# Reading a Binder Interface on a PD(D/E)XK Endonuclease Domain

A tryptophan sits on a strand of this target, its broad aromatic face within reach of a binder. Around it lie more hydrophobic residues, and farther along the strands are two arginines. A good binder has to satisfy both the greasy surface and the charges.

The target is a PD(D/E)XK endonuclease domain-containing protein from Pseudomonadota. The binder is a 64-residue minibinder made of three helices. Structures and binding effects here are all computed; none has been measured.

Target sequence: MRHQPCLPGLDAPSPEATSPAAAQVMLTYPNIPGRVLCERAKELGLAAEIYVDSILTRLGIPFAQFGEHAAFDRLIWIGSRCLRMQIKSRHRMSQTGYDFEIRKGYQRGPIGTRPYSPGEFDLLALVGLPHDVVRFTSEWRLSHRIECREIPYLRAHPGRSLTAALADLGLDPVADHVPTD

Starting binder sequence: QNPQEVLQDFMESLGERIKKLSPEEKERLKKELQDIMEELKKDGEEDSENYKFLEELMKKYLFR

In silico complex, binder last:
Amino acid sequence: MRHQPCLPGLDAPSPEATSPAAAQVMLTYPNIPGRVLCERAKELGLAAEIYVDSILTRLGIPFAQFGEHAAFDRLIWIGSRCLRMQIKSRHRMSQTGYDFEIRKGYQRGPIGTRPYSPGEFDLLALVGLPHDVVRFTSEWRLSHRIECREIPYLRAHPGRSLTAALADLGLDPVADHVPTD
Amino acid sequence: QNPQEVLQDFMESLGERIKKLSPEEKERLKKELQDIMEELKKDGEEDSENYKFLEELMKKYLFR
């Protein structure tokens, strides 16, 4: 286990608490008002990243994270390859599932959001945090969904969507999997 | 164990994986890392500890 470095952002979760009333409401997570979700969006985004890190660690996949200015959230090592991964999270489900829009640039203010260009990332991790569910994909689209009916399978087998995404990228997950080192 | 020792141990672990790669695989990885590091420079991340880690990894295991 000594192979997981202490990188910035992994050493100290950002517990940037809002008001005491908002902190008390968070104890009812995931059943919290939309206003509180918005106030705590940065913290919940960090929680989703930590969740993905936990999954990658369980799968034996080395990774590194970078600062908030980087175009991707994680660099992961699969066999002979380094892949750029984006993590997108949702913290409230619609009636049928989690809907994700894949855009960048929003925190910069004057430019607003825009679509990603092809080649800015290799993998996408889609997180429905209230259900502790992730789906990995290499598919490049402006929107994605995790349907309610998919959740039990994705929770039980978080590595299978990653295996499928790697296959779509032309990687043999068995031959390229890190644990053979 | 202090943070520098943890990073060194991680570097050595990745290095051992890199040593097992074929020359063609090493060259592909080198090119991929060079492209990634150039992108990180454009994003203003070249002073980050993780960028410096990648530089050292390449020097140690991917340059002859």

The tryptophan is Trp77. Near it are Pro62, Phe63 and Ala64 in a loop, with Phe66 and Phe72 farther along. Ser80, Arg81 and Cys82 form a more polar edge, and Arg84 lies beyond. Each mutant below is compared with the parent, the best design so far. Try to answer each question before reading the result.

## 1. L14D and L57D

Verdict on L14D with L57D? In the parent, Leu14 on helix 1 rests against the target's Pro62 and Trp77, and Leu57 on helix 3 also covers Trp77. Both replacements put a negative charge where there was a hydrophobic side chain.

Result: Detrimental, by prediction. The parent stays. The model finds no settled placement for either aspartate, so there are no new contacts to read. A likely reason is that small, charged side chains are poor partners for proline and tryptophan.

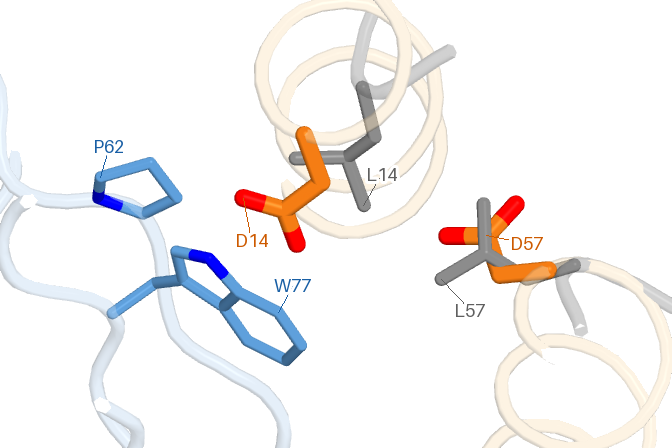
L14D and L57D near the target's Pro62 and Trp77, with old side chains gray, new ones orange and target residues blue. Dashes in these pictures mark polar contacts in a single prediction; the text counts only contacts that most of the models share.

## 2. S48T and N50L

Would S48T with N50L likely compromise the hold of the binder on the target? Ser48, in a loop, has no steady contact. Asn50 on helix 3 hydrogen-bonds through its side chain to the backbone of the target's Gln65 and touches Phe66.

Result: Unlikely; the predicted hold tightens, and this mutant becomes the parent. Leu50 gives up the hydrogen bond but covers Phe66, Phe72 and Leu75, while Thr48 only grazes His69. Elsewhere, the binder's Leu7 and Phe53 now meet Phe66, Glu45 hydrogen-bonds to the backbone of Ala70, and Leu54 leaves Phe66. Leucine probably suits this hydrophobic patch better than asparagine, though the two replacements are not tested apart.

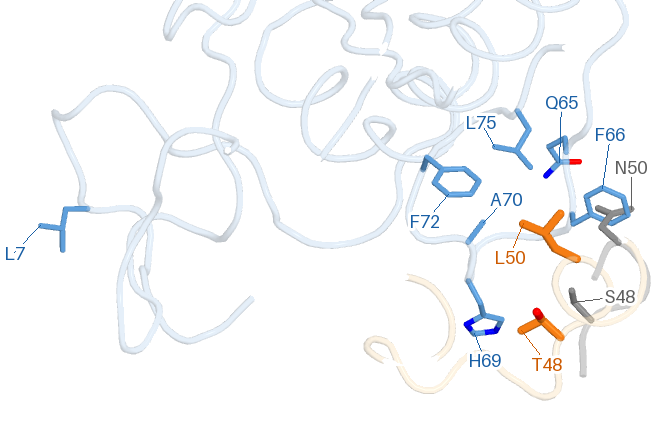
S48T and N50L near the target's Phe66, His69, Phe72 and Leu75.

## 3. E39K

Does E39K improve binding, or is it a liability? Glu39 on helix 2 forms a salt bridge with the target's Arg84 and lies against Ala71.

Result: It's a serious liability by prediction, and the parent is kept. Lys39 has no dependable modelled position. As the only replacement here, it carries the whole effect. The likely cause is charge: lysine cannot pair with Arg84 and would tend to repel it.

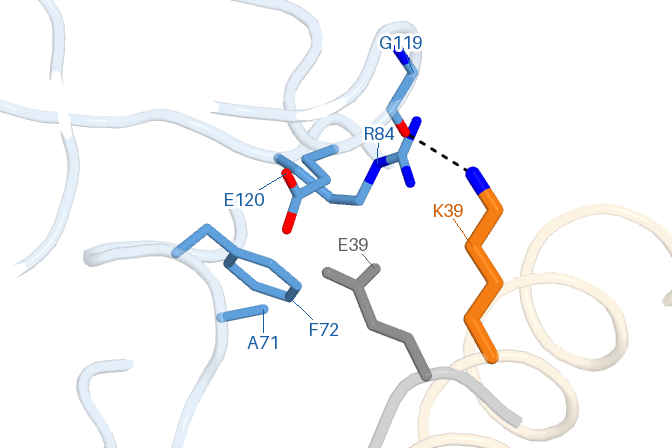
E39K near the target's Ala71, Arg84 and Glu120.

## 4. L40Y and F53L

Verdict on L40Y with F53L? Leu40, on helix 2, has no steady target contact in this parent. Phe53, on helix 3, lies against the target's Phe66.

Result: Strongly detrimental, by prediction. The parent is unchanged. Neither new side chain can be placed reliably. Tyrosine is bulkier and more polar than leucine, and Leu53 is smaller than phenylalanine, but the contacts do not show which change does the damage.

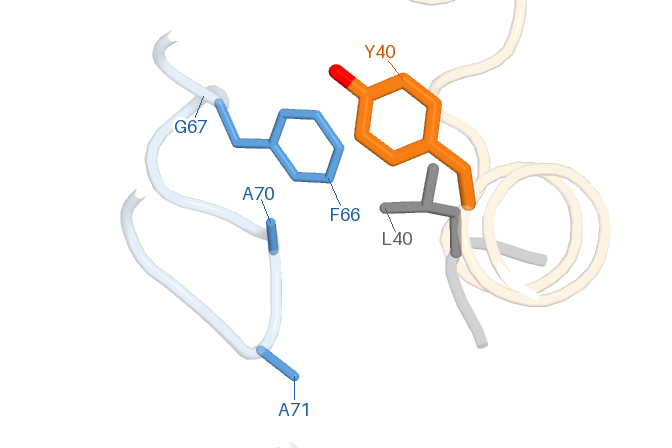
L40Y near the target's Phe66, Ala70 and Ala71.

## 5. L40M and L54I

Would L40M with L54I likely compromise the hold of the binder on the target? Leu40 still has no steady contact, while Leu54 on helix 3 covers the target's Leu75. Both replacements are hydrophobic and similar in size to leucine.

Result: Yes, likely compromising it badly, so the parent remains in place. The model again gives no trustworthy position for the new side chains. The contacts do not explain so large a predicted loss from such mild changes.

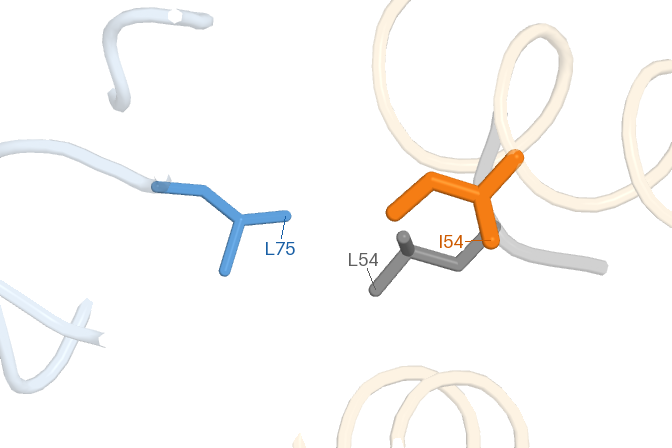
L54I near the target's Leu75.

## 6. E32D

Does E32D improve binding, or is it a liability? Glu32 on helix 2 forms a salt bridge with the target's Arg81, and its side chain hydrogen-bonds to the backbone of Cys82. Aspartate keeps the charge on a shorter side chain.

Result: It improves predicted binding, and the mutant becomes the parent. Asp32 keeps both interactions and also touches Cys82. Nearby, Leu29 gains a backbone-to-backbone hydrogen bond with Ser80 and rests against it, and Ile36 reaches Cys82. The shorter acid probably lets this edge fit more closely.

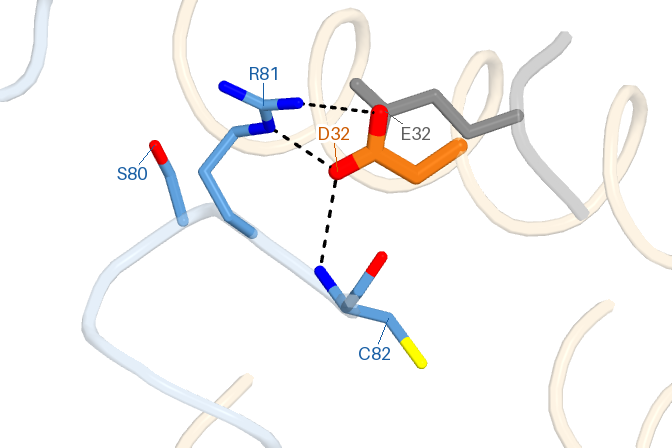
E32D near the target's Ser80, Arg81 and Cys82.

## 7. F10V and L29V

Verdict on F10V with L29V? Phe10 on helix 1 covers the target's Phe63, Ala64 and Trp77. Leu29 on helix 2 pairs with Ser80 backbone to backbone and lies against Ser80, Arg81 and Cys82.

Result: Strongly detrimental, by prediction. The parent stands. Val10 only brushes Phe63 and Ala64. Val29 meets Trp77 and Ser80 but loses the backbone hydrogen bond. Ile18 gains Trp77, while Ile36 loses Leu75 and Cys82, and Leu54 loses Leu75. Valine's smaller size probably leaves surface uncovered, but the two positions cannot be separated.

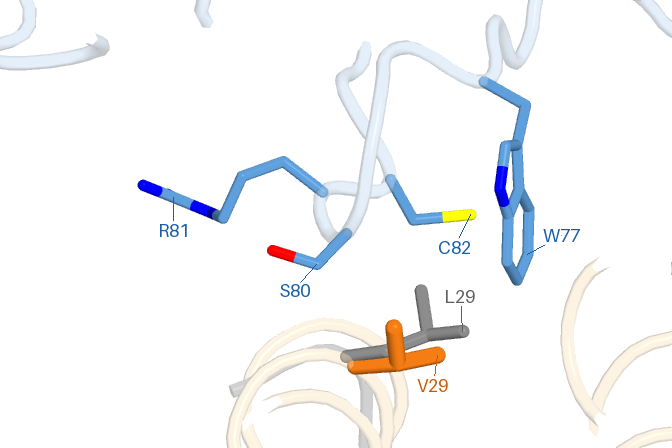
L29V near the target's Trp77, Ser80, Arg81 and Cys82.

## 8. L21I and L57E

Would L21I with L57E likely compromise the hold of the binder on the target? Leu21, in the loop after helix 1, sits against the target's Ser80. Leu57 makes slight contact with Trp77.

Result: Yes, likely compromising it severely; the parent carries on. The binder settles in a different modelled pose, in which Ile21 meets Trp77 instead of Ser80 and Glu57 has no steady contact. A charged glutamate is probably a poor match for Trp77, but the shifted pose blurs any finer reading.

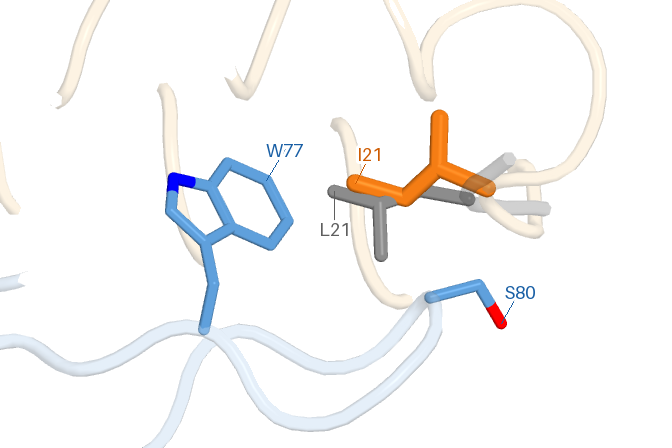
L21I near the target's Trp77 and Ser80, with the old binder laid onto the new pose.

## 9. L21Y and L29W

Does L21Y with L29W improve binding, or is it a liability? Leu21 rests against the target's Ser80. Leu29 shares a backbone hydrogen bond with Ser80 and also covers Arg81 and Cys82.

Result: It's a large liability by prediction, and the parent is retained. Yet the new contacts look rich. Tyr21 touches Gly79 and Ser80, and its side chain hydrogen-bonds to the backbone of Gly79. Trp29 reaches Trp77, Ser80 and Arg81, hydrogen-bonds to the backbones of Gly79 and Ser80, and keeps the backbone pairing. Phe53 gains Trp77, while Ile36 loses Cys82. These contacts do not explain the drop.

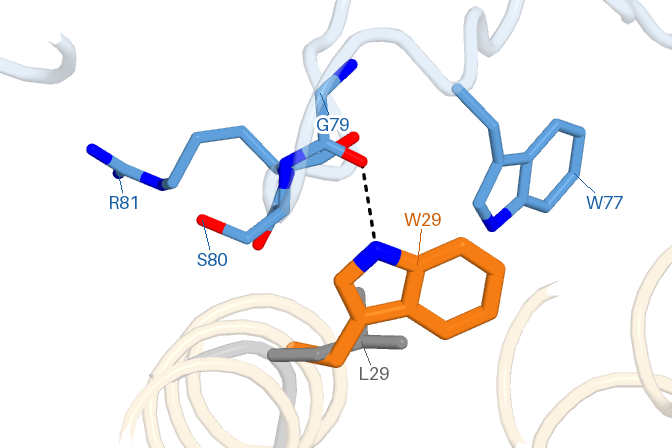
L29W near the target's Trp77, Gly79, Ser80 and Arg81, with the old binder laid onto the new pose.

## 10. R28E and L50A

Verdict on R28E with L50A? Arg28 on helix 2 lies against the target's Arg81, which has the same charge. Leu50 covers Phe66 and Phe72.

Result: Neutral, by prediction, so the parent does not change. Glu28 hydrogen-bonds to Ser80, and Ala50 keeps Phe66 but loses Phe72. Asp32 no longer touches Cys82. Relief of the like charges may offset the smaller hydrophobic side chain, though the pair cannot show this.

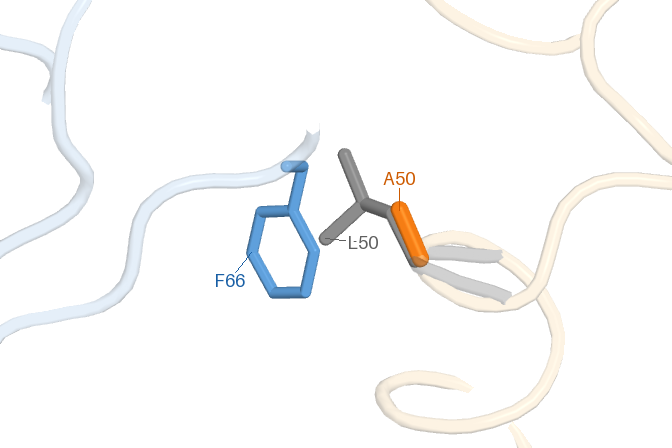
L50A near the target's Phe66, with the old binder laid onto the new pose.

## 11. P3Q and L29Q

Would P3Q with L29Q likely compromise the hold of the binder on the target? Pro3, near the start of helix 1, has no steady contact. Leu29 pairs with the target's Ser80 through the backbone and covers Ser80, Arg81 and Cys82.

Result: Unlikely; the predicted hold tightens, and the mutant becomes the parent. Gln29 keeps the backbone pairing and contact with Ser80, while its side chain hydrogen-bonds to Trp77 and to the backbone of Ser80. Contact with Arg81 and Cys82 goes. Leu54 and Leu57 now cover Trp77, and Gln3 still touches nothing steadily. A polar side chain probably suits this edge, though P3Q is not tested separately.

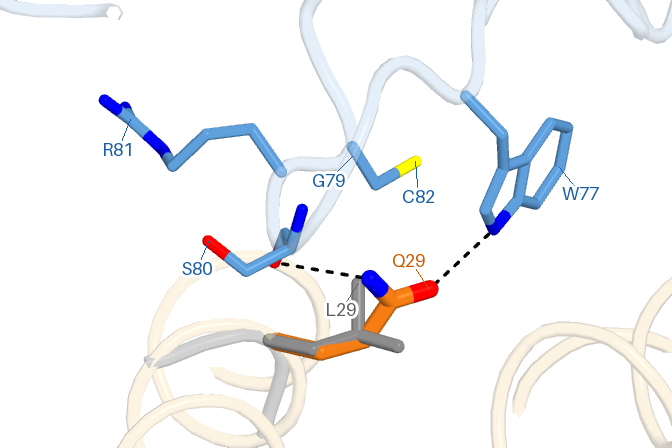
L29Q near the target's Trp77, Ser80, Arg81 and Cys82, with the old binder laid onto the new pose.

## 12. E39Y and L40W

Does E39Y with L40W improve binding, or is it a liability? In this parent, Glu39 only grazes the target's Ala71 and Glu120, while Leu40 covers Phe72.

Result: It's a liability by prediction, and the parent stays. Tyr39 rests against Ala71, and Trp40 moves to Ala70. Phe72 loses contact with both position 40 and Leu50. That lost hydrophobic cover is a likely reason, but the two replacements share the blame.

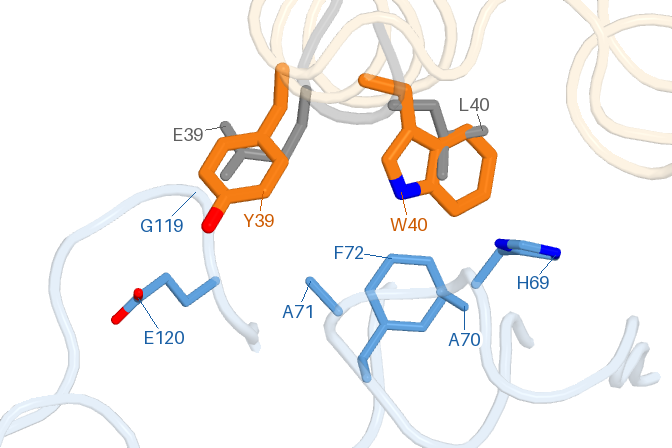
E39Y and L40W near the target's Ala70, Ala71, Phe72 and Glu120.

## 13. F10Q and Q29W

Verdict on F10Q with Q29W? Phe10 covers the target's Pro62, Phe63 and Trp77. Gln29 hydrogen-bonds to Trp77 and Ser80 and rests against Ser80.

Result: Strongly detrimental, by prediction. The parent holds its place. Gln10 touches only Ala64. Trp29 meets Trp77, Ser80 and Arg81 and hydrogen-bonds to the backbones of Gly79 and Ser80, but the backbone pairing is gone. Leu21 loses Ser80, Ile36 loses Cys82, and Leu54 loses Trp77. Polar glutamine is probably a weak substitute for phenylalanine on a hydrophobic patch, though it may not account for the whole loss.

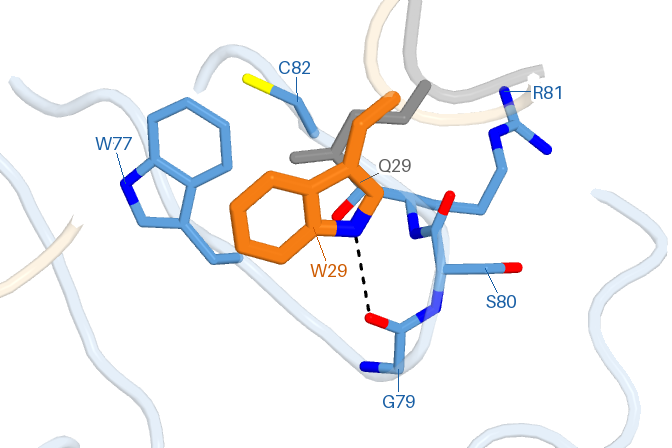
Q29W near the target's Trp77, Gly79, Ser80, Arg81 and Cys82.

## 14. F10L

Would F10L likely compromise the hold of the binder on the target? Phe10 covers the target's Pro62, Phe63 and Trp77. Leucine is smaller and not aromatic, but still hydrophobic.

Result: Unlikely; the predicted hold stays about the same, and so does the parent. Leu10 touches only Ala64. Leucine's hydrophobic character is probably enough here, and an aromatic ring does not seem essential.

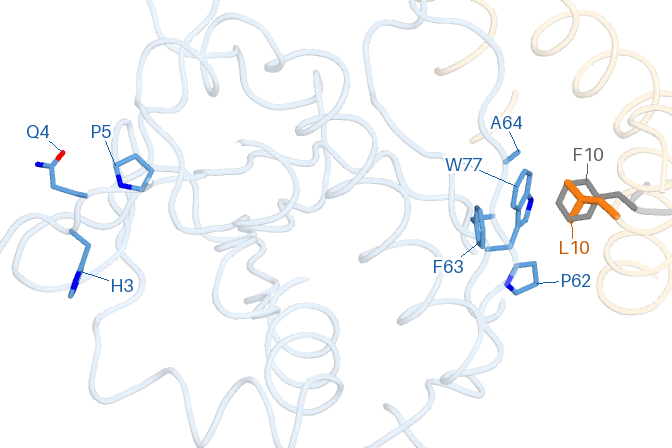
F10L near the target's Pro62, Phe63, Ala64 and Trp77.

## 15. L7M and F10A

Does L7M with F10A improve binding, or is it a liability? Leu7 on helix 1 has no steady contact in this parent. Phe10 covers the target's Pro62, Phe63 and Trp77.

Result: It's a liability by prediction, and the parent remains. Met7 just reaches Phe66, while Ala10 has no steady contact. Alanine is probably too small to cover this patch, though L7M may also contribute.

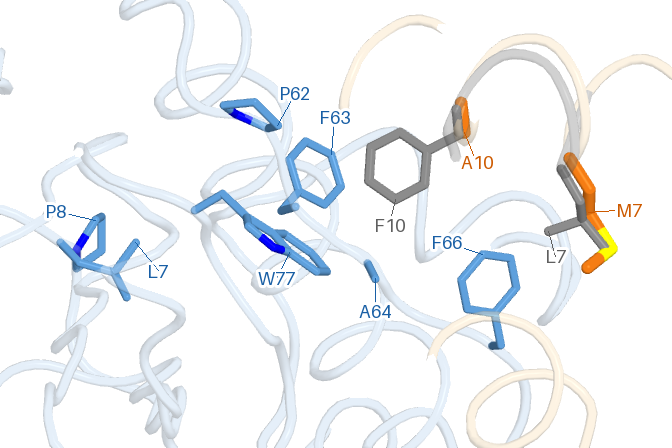
L7M and F10A near the target's Pro62, Phe63, Phe66 and Trp77.

## 16. F10L and L33V

Verdict on F10L with L33V? Phe10 makes the same contacts as before. Leu33 on helix 2 sits against the target's Cys82.

Result: Neutral, by prediction, with no change of parent. Leu10 lies against Phe63 and Ala64, and Val33 still covers Cys82. Both positions stay hydrophobic, which probably explains the small effect.

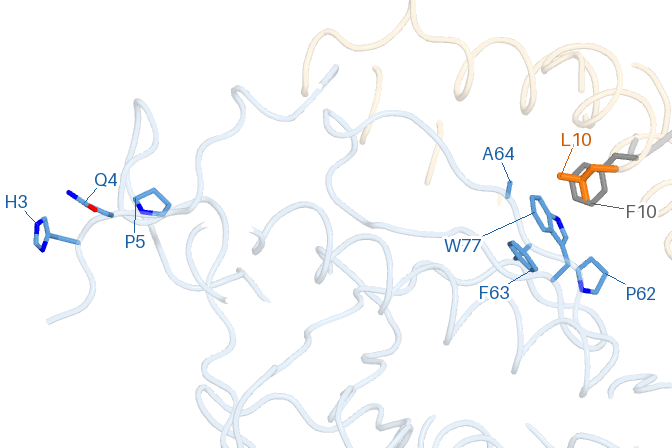
F10L near the target's Pro62, Phe63, Ala64 and Trp77.

## 17. D43E and E45M

Would D43E with E45M likely compromise the hold of the binder on the target? Asp43, near the end of helix 2, has no steady contact. Glu45, in the following loop, touches and hydrogen-bonds to the target's His69.

Result: Unlikely; the predicted hold stays about the same, and the parent is not replaced. Glu43 still makes no steady contact. Met45 loses the hydrogen bond but covers Glu68, His69 and Ala70, and this wider contact may make up for it.

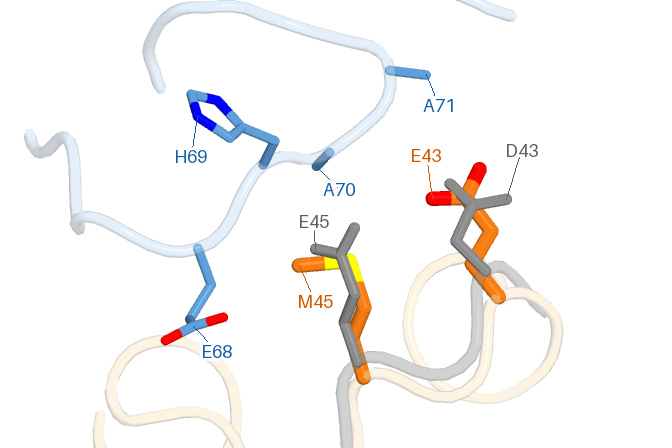
D43E and E45M near the target's Glu68, His69 and Ala70.

## 18. R28S and D32G

Does R28S with D32G improve binding, or is it a liability? Arg28 lies against the target's Arg81. Asp32 forms a salt bridge with Arg81, hydrogen-bonds to the backbone of Cys82 and touches both residues.

Result: It's a large liability by prediction, and the parent stays. Ser28 merely skims Ser80 and Arg81, and Gly32 has no steady contact. Loss of the negative charge facing Arg81 is the likely main reason, although R28S is not tested alone.

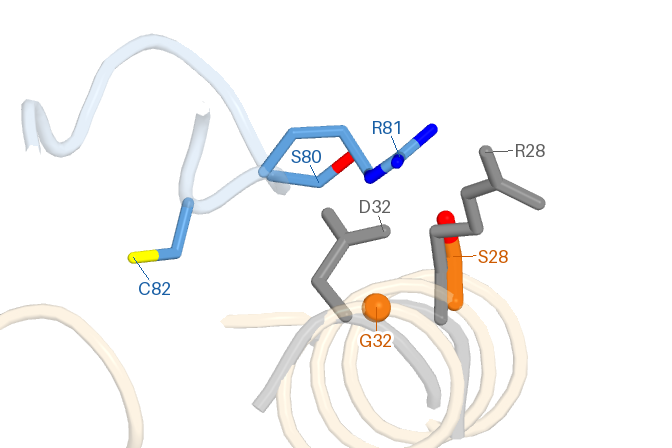
R28S and D32G near the target's Ser80, Arg81 and Cys82.

## The final design

The best design is the parent that comes out of P3Q with L29Q. It carries P3Q, L29Q, E32D, S48T and N50L, and its predicted binding is far better than that of the starting design.

Final binder sequence: QNQQEVLQDFMESLGERIKKLSPEEKERQKKDLQDIMEELKKDGEEDTELYKFLEELMKKYLFR

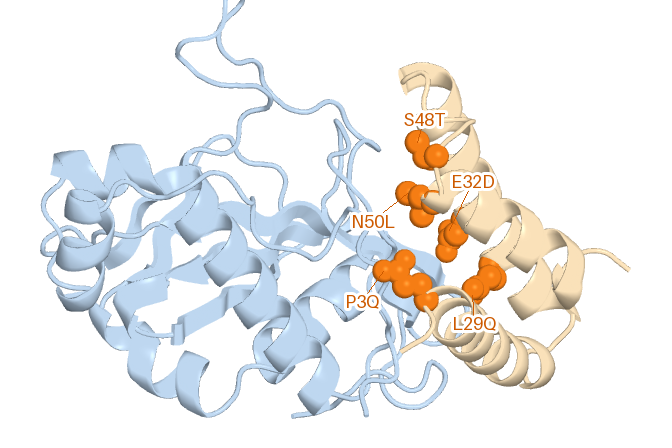
The whole final complex, with the target pale blue, the binder pale orange and side chains that differ from the start shown as orange spheres.

## What this target wants from a binder

Around Trp77 and Pro62, the predictions favor hydrophobic side chains at binder positions 10, 14, 54 and 57. Position 10 accepts phenylalanine or leucine, while valine, glutamine and alanine appear only in weaker mutants, each with a second replacement. Acids at 14 and 57 are best avoided.

Over Phe66, Phe72 and Leu75, leucine at position 50 and phenylalanine at 53 look suitable. Leucine is also the safest choice at 40, since tyrosine, methionine and tryptophan all occur in losing pairs.

At the polar edge, position 32 needs an acid for Arg81, and the predictions favor aspartate over glutamate. Glutamine looks best at 29; leucine, valine and tryptophan fare worse there, though always in paired comparisons. Leucine at 21 is worth keeping. At 39, glutamate is preferred, and lysine facing Arg84 is the clearest thing to avoid.

Positions 28 and 45 seem more forgiving. The broader lesson is to match hydrophobic with hydrophobic and charge with opposite charge, and not to assume that more contacts mean a stronger predicted hold.